# Binding an exposed sheet and its loops on an Acinetobacter DUF2591 protein

The site on this DUF2591 domain-containing protein from Acinetobacter mixes exposed hydrophobic side chains with polar groups and accessible backbone. A binder has to cover the greasy parts of its strands and loops without burying polar atoms that then lack a partner.

Target sequence: MIQISQLTTEQLPHALMLAMQHKTTPTIDWKLCGNILEREKISLVFFGTHWVAMEINPLGNHTKATQKSVSALDAVIKCYIQIKLGDIIDLETNQ

Starting binder, a helical miniprotein of 88 residues: MKTPEELIQEYINMAESLGYKEPAETLKEMLKIVEESGFDEEQKERVAKIINQMGAVVEAFRKQGDDDPQFVQGIVNYYAGLLKAVAQ

Backbone model:
């Protein structure tokens, strides 16, 4: 079991595969992340030291899903995984 | 509903109690802007949303253990910039 905030860049493709319910590891690039940002209504903001991706709710608070990374792509992907799978996931026991 | 001044003061008190000196100083600058700008009711509502969002973002990250002072300062600086834009 691992918190989404603790996922490394190397773990993201597998975690994303699980979140998307795909059979193969997706390619993480700006085209995918752009579609995710638009579909999920995710804000992407630079807070001086890290990129932050956060889920905007219609009432204007941003408390549902939030993730940070030095990589903007990583922040978006982590936020998406949190939206789909929650705060904690299991990368190793789904065998 | 708390005023923008009351909200900022609460965050100043929290930052000081947690030892966040630089964030607390930035929050005090924000309070001064709110007190001096003479915002109308529409501007006060926008300012309250800015302050509430700042608090919600900080709290969401604190729940995840992401409470490094430099990171929190980055959040506060971003929202201070939004507040300054309302004052113009």

All structures and binding outcomes here are computed, not measured. Each variant is made from the best design so far, called the parent sequence, and compared with it. Residues belong to the binder unless marked as the target's.

## Helices 3 and 4 against the sheet

The first variant is V57L+F71T. V57 in helix 3 touches target F47 and M54, while F71 in helix 4 lies against target F47, H50, V52 and K68. The variant comes out behind in the prediction, and its position on the target is uncertain. Threonine probably covers this patch less well than an aromatic ring, though the larger leucine may also contribute.

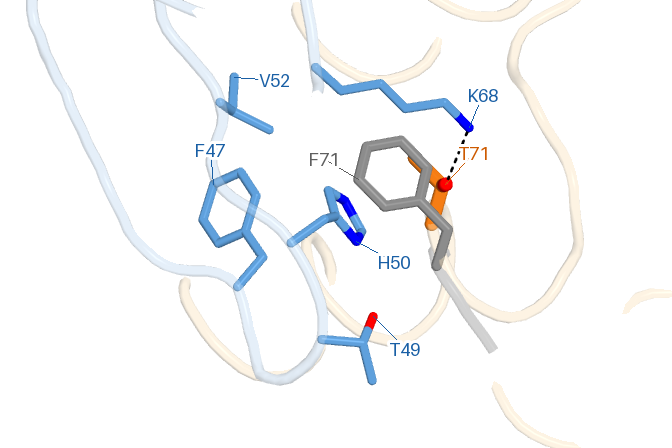
F71T beside target F47, H50, V52 and K68, with the old side chain gray, the new one orange and target residues blue. These views use one predicted model apiece and draw its polar contacts as dashes; some don't hold up in repeat predictions, and the text doesn't count them.

A60R+F71E puts charges in place of the same ring and of A60, which meets target T66 from helix 3. Predicted binding is weaker. No reliable complex emerges, but a carboxylate would plausibly be costly to bury beside target F47 and V52, even with target K68 nearby.

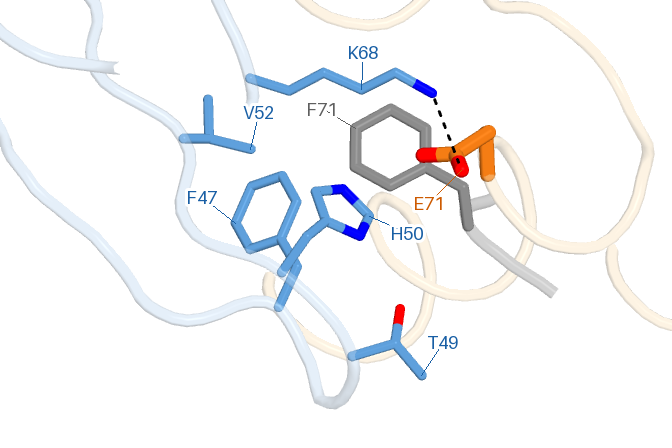
F71E with target F47, H50, V52 and K68.

I75A+Y78F trims two side chains in helix 4, where I75 touches target F47 and Y78 touches target V45 and F47. The pair is expected to hurt, and yields no dependable binding geometry. Alanine may leave target F47 poorly covered, although the loss of the tyrosine hydroxyl cannot be judged separately.

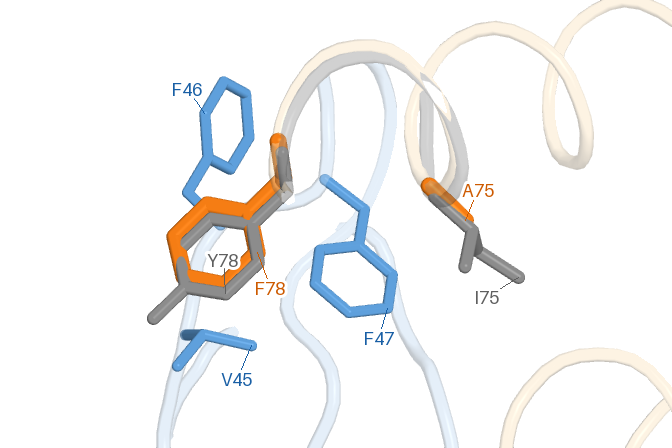
I75A and Y78F near target V45, F46 and F47.

Q53T+I75L alters that isoleucine along with Q53 in helix 3, which rests against target G60 and hydrogen bonds to its backbone. This is a poorer predicted binder, with no trustworthy placement. Threonine may be too short to reach the target loop, and leucine may fit target F47 differently.

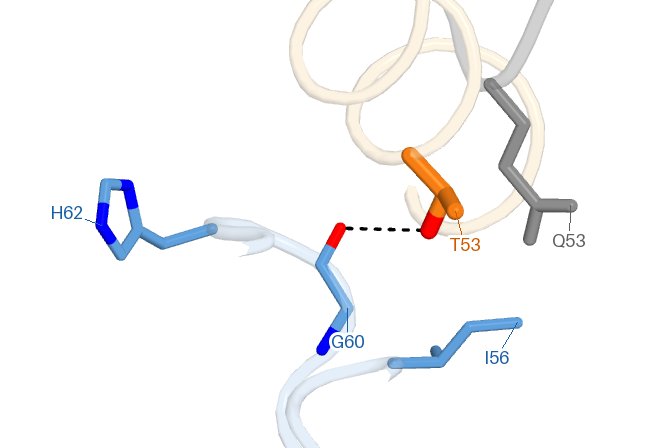
Q53T with target I56, G60 and H62.

## The scaffold behind the interface

V34L+F39L changes positions in helix 2 and a loop, neither in steady contact with the target. Predicted affinity is about the same, and the parent sequence stays. Neither leucine engages the target, and the scaffold appears to tolerate these hydrophobic swaps.

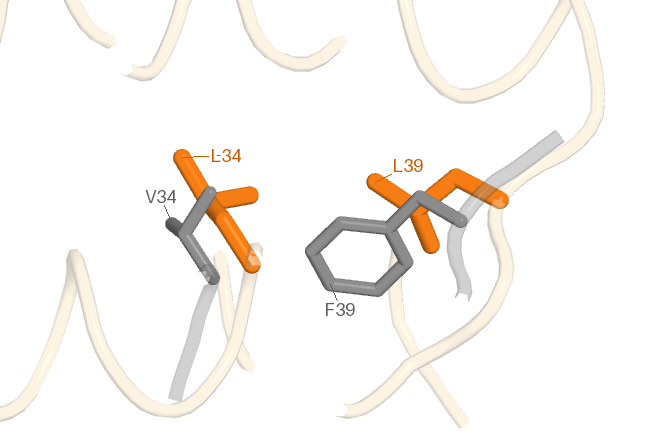
V34L and F39L, with no target residue close enough to be drawn.

## Around target F47 and K68

In G74Y+I75L, both positions face target F47 from helix 4: G74 only grazes it, while I75 rests against it. Predicted affinity is lower, and the binder cannot be placed reliably. Tyrosine may crowd the target ring, but I75L, shared with an earlier weaker variant, could also be responsible.

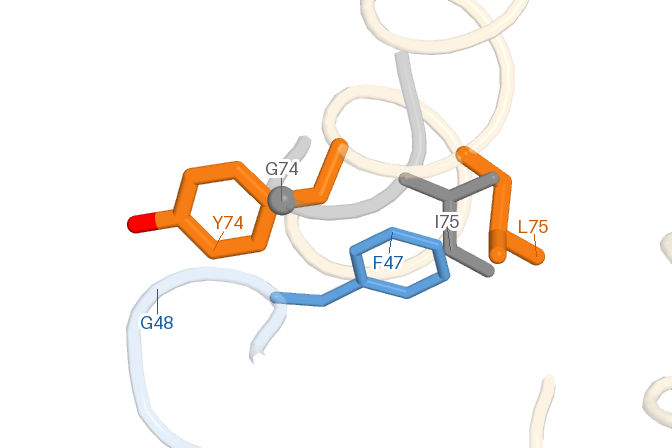
G74Y and I75L beside target F47 and G48.

A60L+Y78W enlarges the alanine next to target T66 and the tyrosine over target V45 and F47. The prediction puts it behind the parent sequence. With no credible complex to inspect, excess bulk at either position is only a possible explanation.

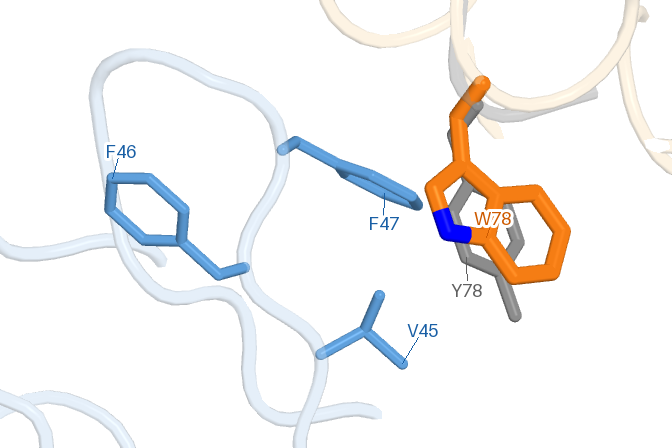
Y78W with target V45, F46 and F47.

F71L+Y78Q replaces the ring that meets target F47, H50, V52 and K68 and the ring that meets target V45 and F47. Predicted binding is weaker, and the docking is uncertain. Losing both aromatic surfaces probably leaves too little to cover the hydrophobic patch.

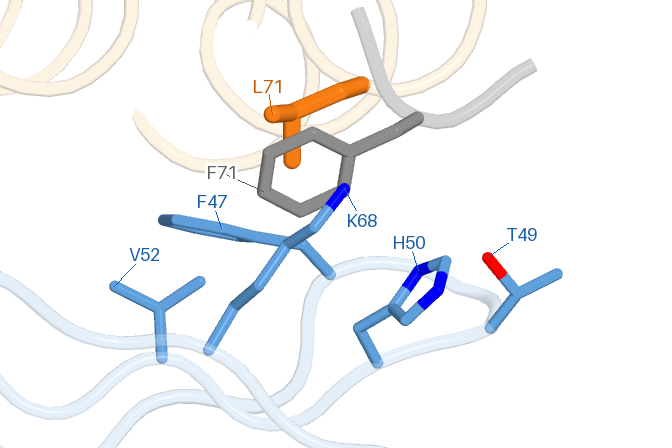
F71L with target F47, H50, V52 and K68.

F61M+G74N changes F61 in helix 3, which touches target V52, T66, Q67 and K68, and the glycine that skims target F47. It comes out ahead in the prediction and becomes the parent sequence.

M61 retains contact only with target K68, while N74 lies against target F47 and hydrogen bonds to its backbone. Elsewhere, Q53 gains a backbone-to-backbone hydrogen bond with target G60, A56 meets target H62, and Q64 loses its hydrogen bond to target Q82. Pairing an amide with accessible backbone is a plausible source of the gain, but flexible methionine may also let helix 3 settle differently. Neither change is tested alone.

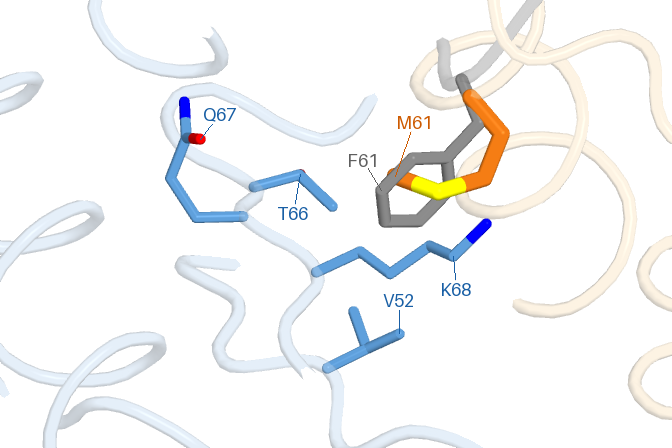
F61M with target V52, T66, Q67 and K68.

## From target T66 to the flanking loops

On this new parent sequence, A60E+Y78W replaces the alanine against target T66 and the tyrosine against target V45 and F47. Predicted affinity is far lower. Both new side chains keep those partners, but V57 loses target F47, and Q53 trades its backbone-to-backbone bond for another hydrogen bond to the backbone of target G60. K49 gains a hydrogen bond to the backbone of target L59 and a contact with target N61. The larger residues may be shifting helix 3 into a less favorable position.

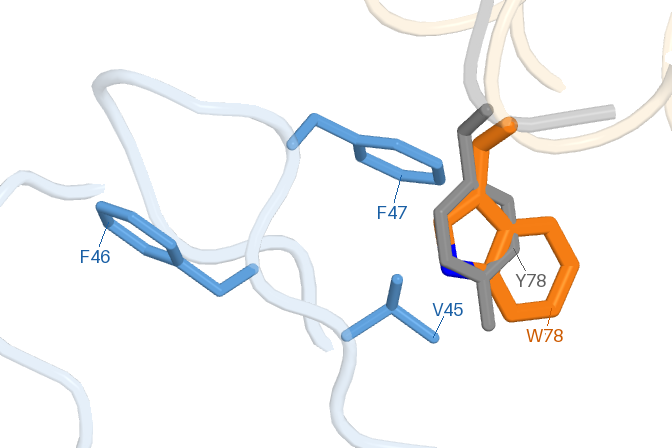
Y78W beside target V45, F46 and F47.

Q64W+F71Q changes Q64 in helix 3, which hydrogen bonds to the backbone of target T66, and the ring among target F47, H50, V52 and K68. The result is a much poorer predicted binder with no dependable placement. Giving up both the glutamine's hydrogen bond and the aromatic cover is a likely cause.

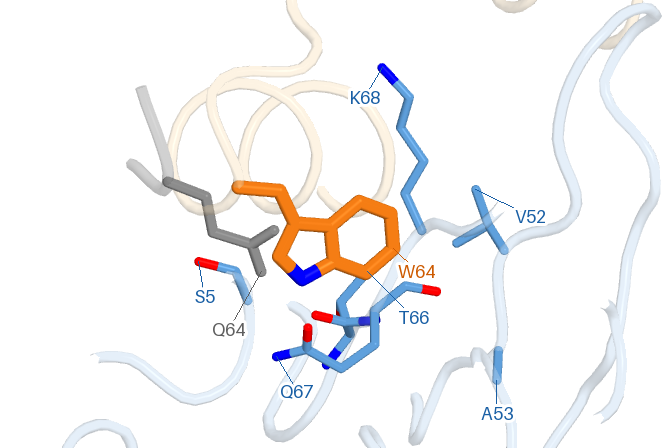
Q64W, overlaid on the parent sequence's pose, with target S5, V52, T66, Q67 and K68.

N52S+A60E alters the helix 3 residues touching target N61 and T66, respectively. It comes out behind in the prediction. E60 still meets target T66, but S52 has no lasting contact, and Q53 loses both target I56 and its backbone-to-backbone bond with target G60. That bond disappears in both variants carrying A60E, suggesting that glutamate disturbs how the helix sits.

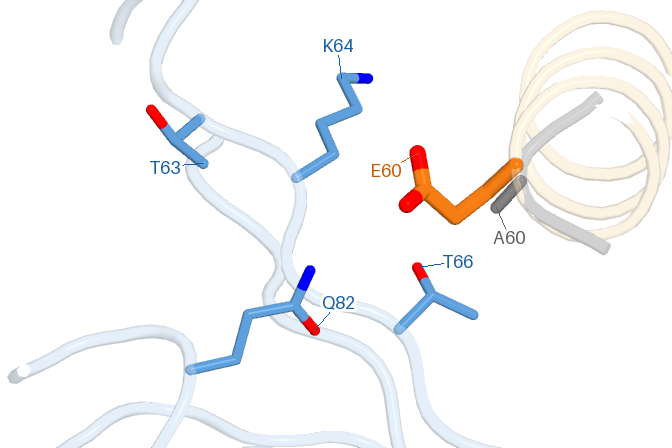
A60E with target T63, K64, T66 and Q82.

F71V+N74T replaces the ring spanning target F47, H50, V52 and K68 and the asparagine bonded to the backbone of target F47. Predicted binding is much weaker, and no reliable complex is found. These short, beta-branched residues may reach the target poorly, and they are also unfavorable in helices.

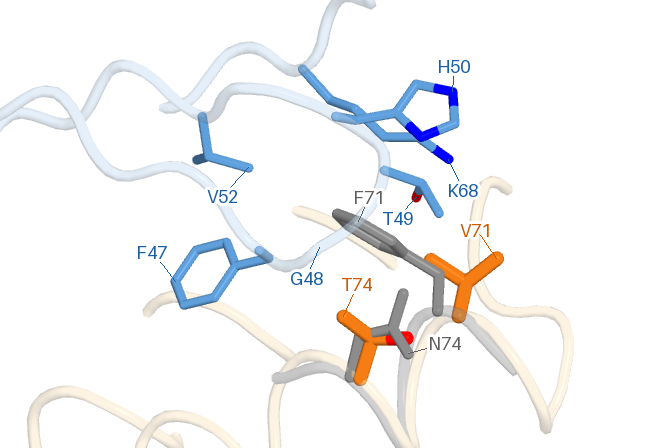
F71V and N74T, overlaid on the parent sequence's pose, with target F47, T49, H50, V52 and K68.

## The target loop around G60 and N61

N52G+P69E removes the side chain touching target N61 and replaces P69, a helix 4 residue with no stable target contact. The combination is expected to hurt. Neither new residue engages the target, and Q53 loses its backbone-to-backbone bond with target G60. Either change could alter the binder's backbone preferences.

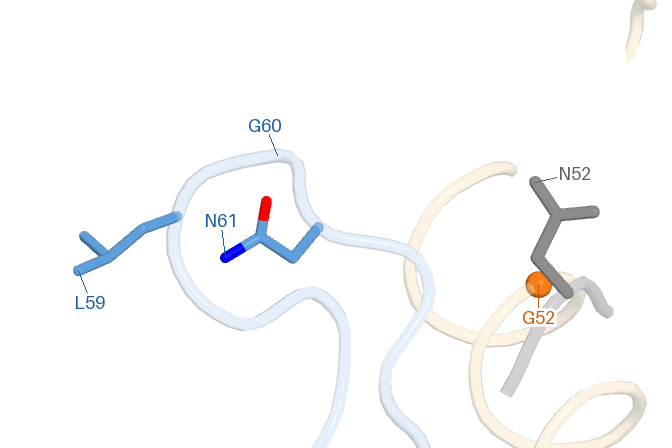
N52G with target L59, G60 and N61.

D40S+N52G again removes the side chain beside target N61, now together with a change at D40, a loop residue that does not hold the target. Predicted binding is essentially unchanged, and the parent sequence is kept. S40 makes no steady contact, and G52 only brushes target N61. The N52 side chain therefore seems dispensable here, which points toward P69E in the previous variant, unless D40S compensates.

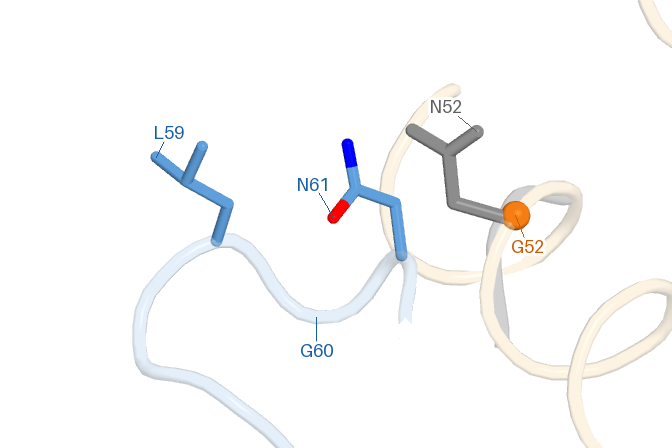
N52G beside target L59, G60 and N61.

N52Q+Q53M changes neighbors in helix 3: N52 touches target N61, while Q53 touches target I56 and shares a backbone hydrogen bond with target G60. The variant falls far behind in the prediction. Its placement is uncertain, so contacts cannot explain the loss.

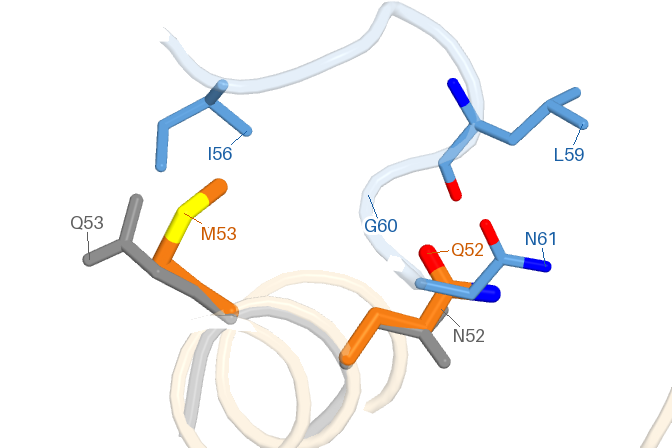
N52Q and Q53M, overlaid on the parent sequence's pose, with target I56, L59, G60 and N61.

Q53M+L82E replaces the same glutamine beside target I56 and G60, along with L82 in helix 4, which has no steady target contact. Predicted affinity is far higher, and both changes are carried forward.

M53 lies along target I56, G60, N61 and H62, while E82 makes no lasting contact and V57 loses target M54. A flexible, nonpolar side chain plausibly suits the contour of this loop. However, Q53M also appears in the much poorer preceding variant, so methionine does not guarantee a gain. N52Q may obstruct it, or L82E may help indirectly through the binder's fold.

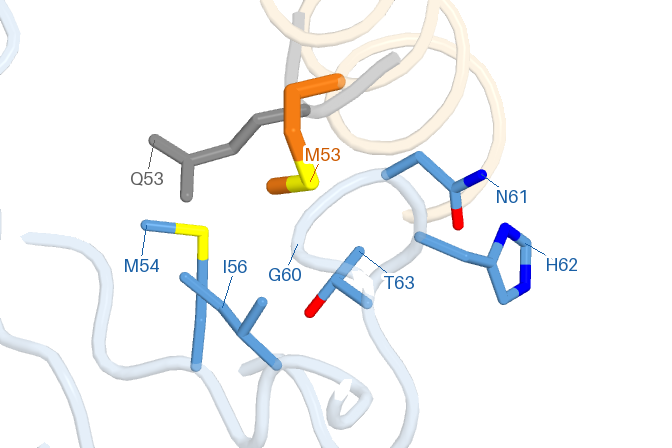
Q53M with target I56, G60, N61 and H62.

## The whole interface

The best design is Q53M+F61M+G74N+L82E, a far better predicted binder than the start, with a confidently modelled interface.

Its sequence: MKTPEELIQEYINMAESLGYKEPAETLKEMLKIVEESGFDEEQKERVAKIINMMGAVVEAMRKQGDDDPQFVQNIVNYYAGELKAVAQ

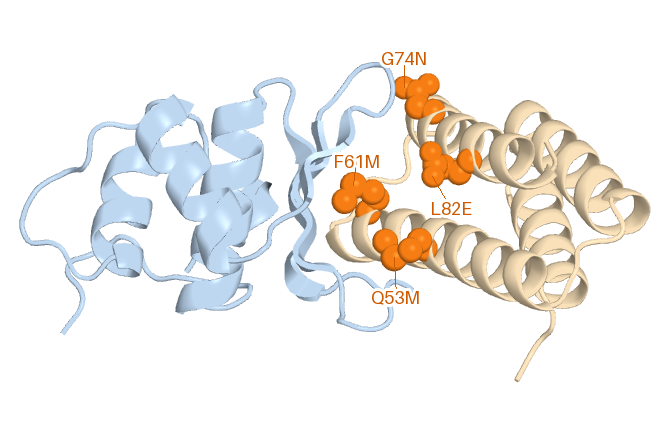
The final complex, with the target pale blue, the binder pale orange and side chains that differ from the start as orange spheres.

The predictions favor hydrophobic cover around target F47, supplied by V57, F71, I75, Y78 and Y79. They support keeping phenylalanine at 71, isoleucine at 75 and tyrosine at 78: every variant replacing one of them falls behind, though always with a second change.

Around this patch, the favored design matches polar groups with partners. N74 hydrogen bonds to target T49 and the backbone of target F47, Q64 bonds to the backbone of target T66, and D66 forms a salt bridge with target K68. Methionine is favored at 61 in combination with N74, and at 53 in combination with N52 and E82.

The predictions also favor keeping a small alanine at 60, opposite target T66. They argue against bulky or charged residues there, smaller or polar residues at 71, tryptophan at 78, and pairing Q52 with M53.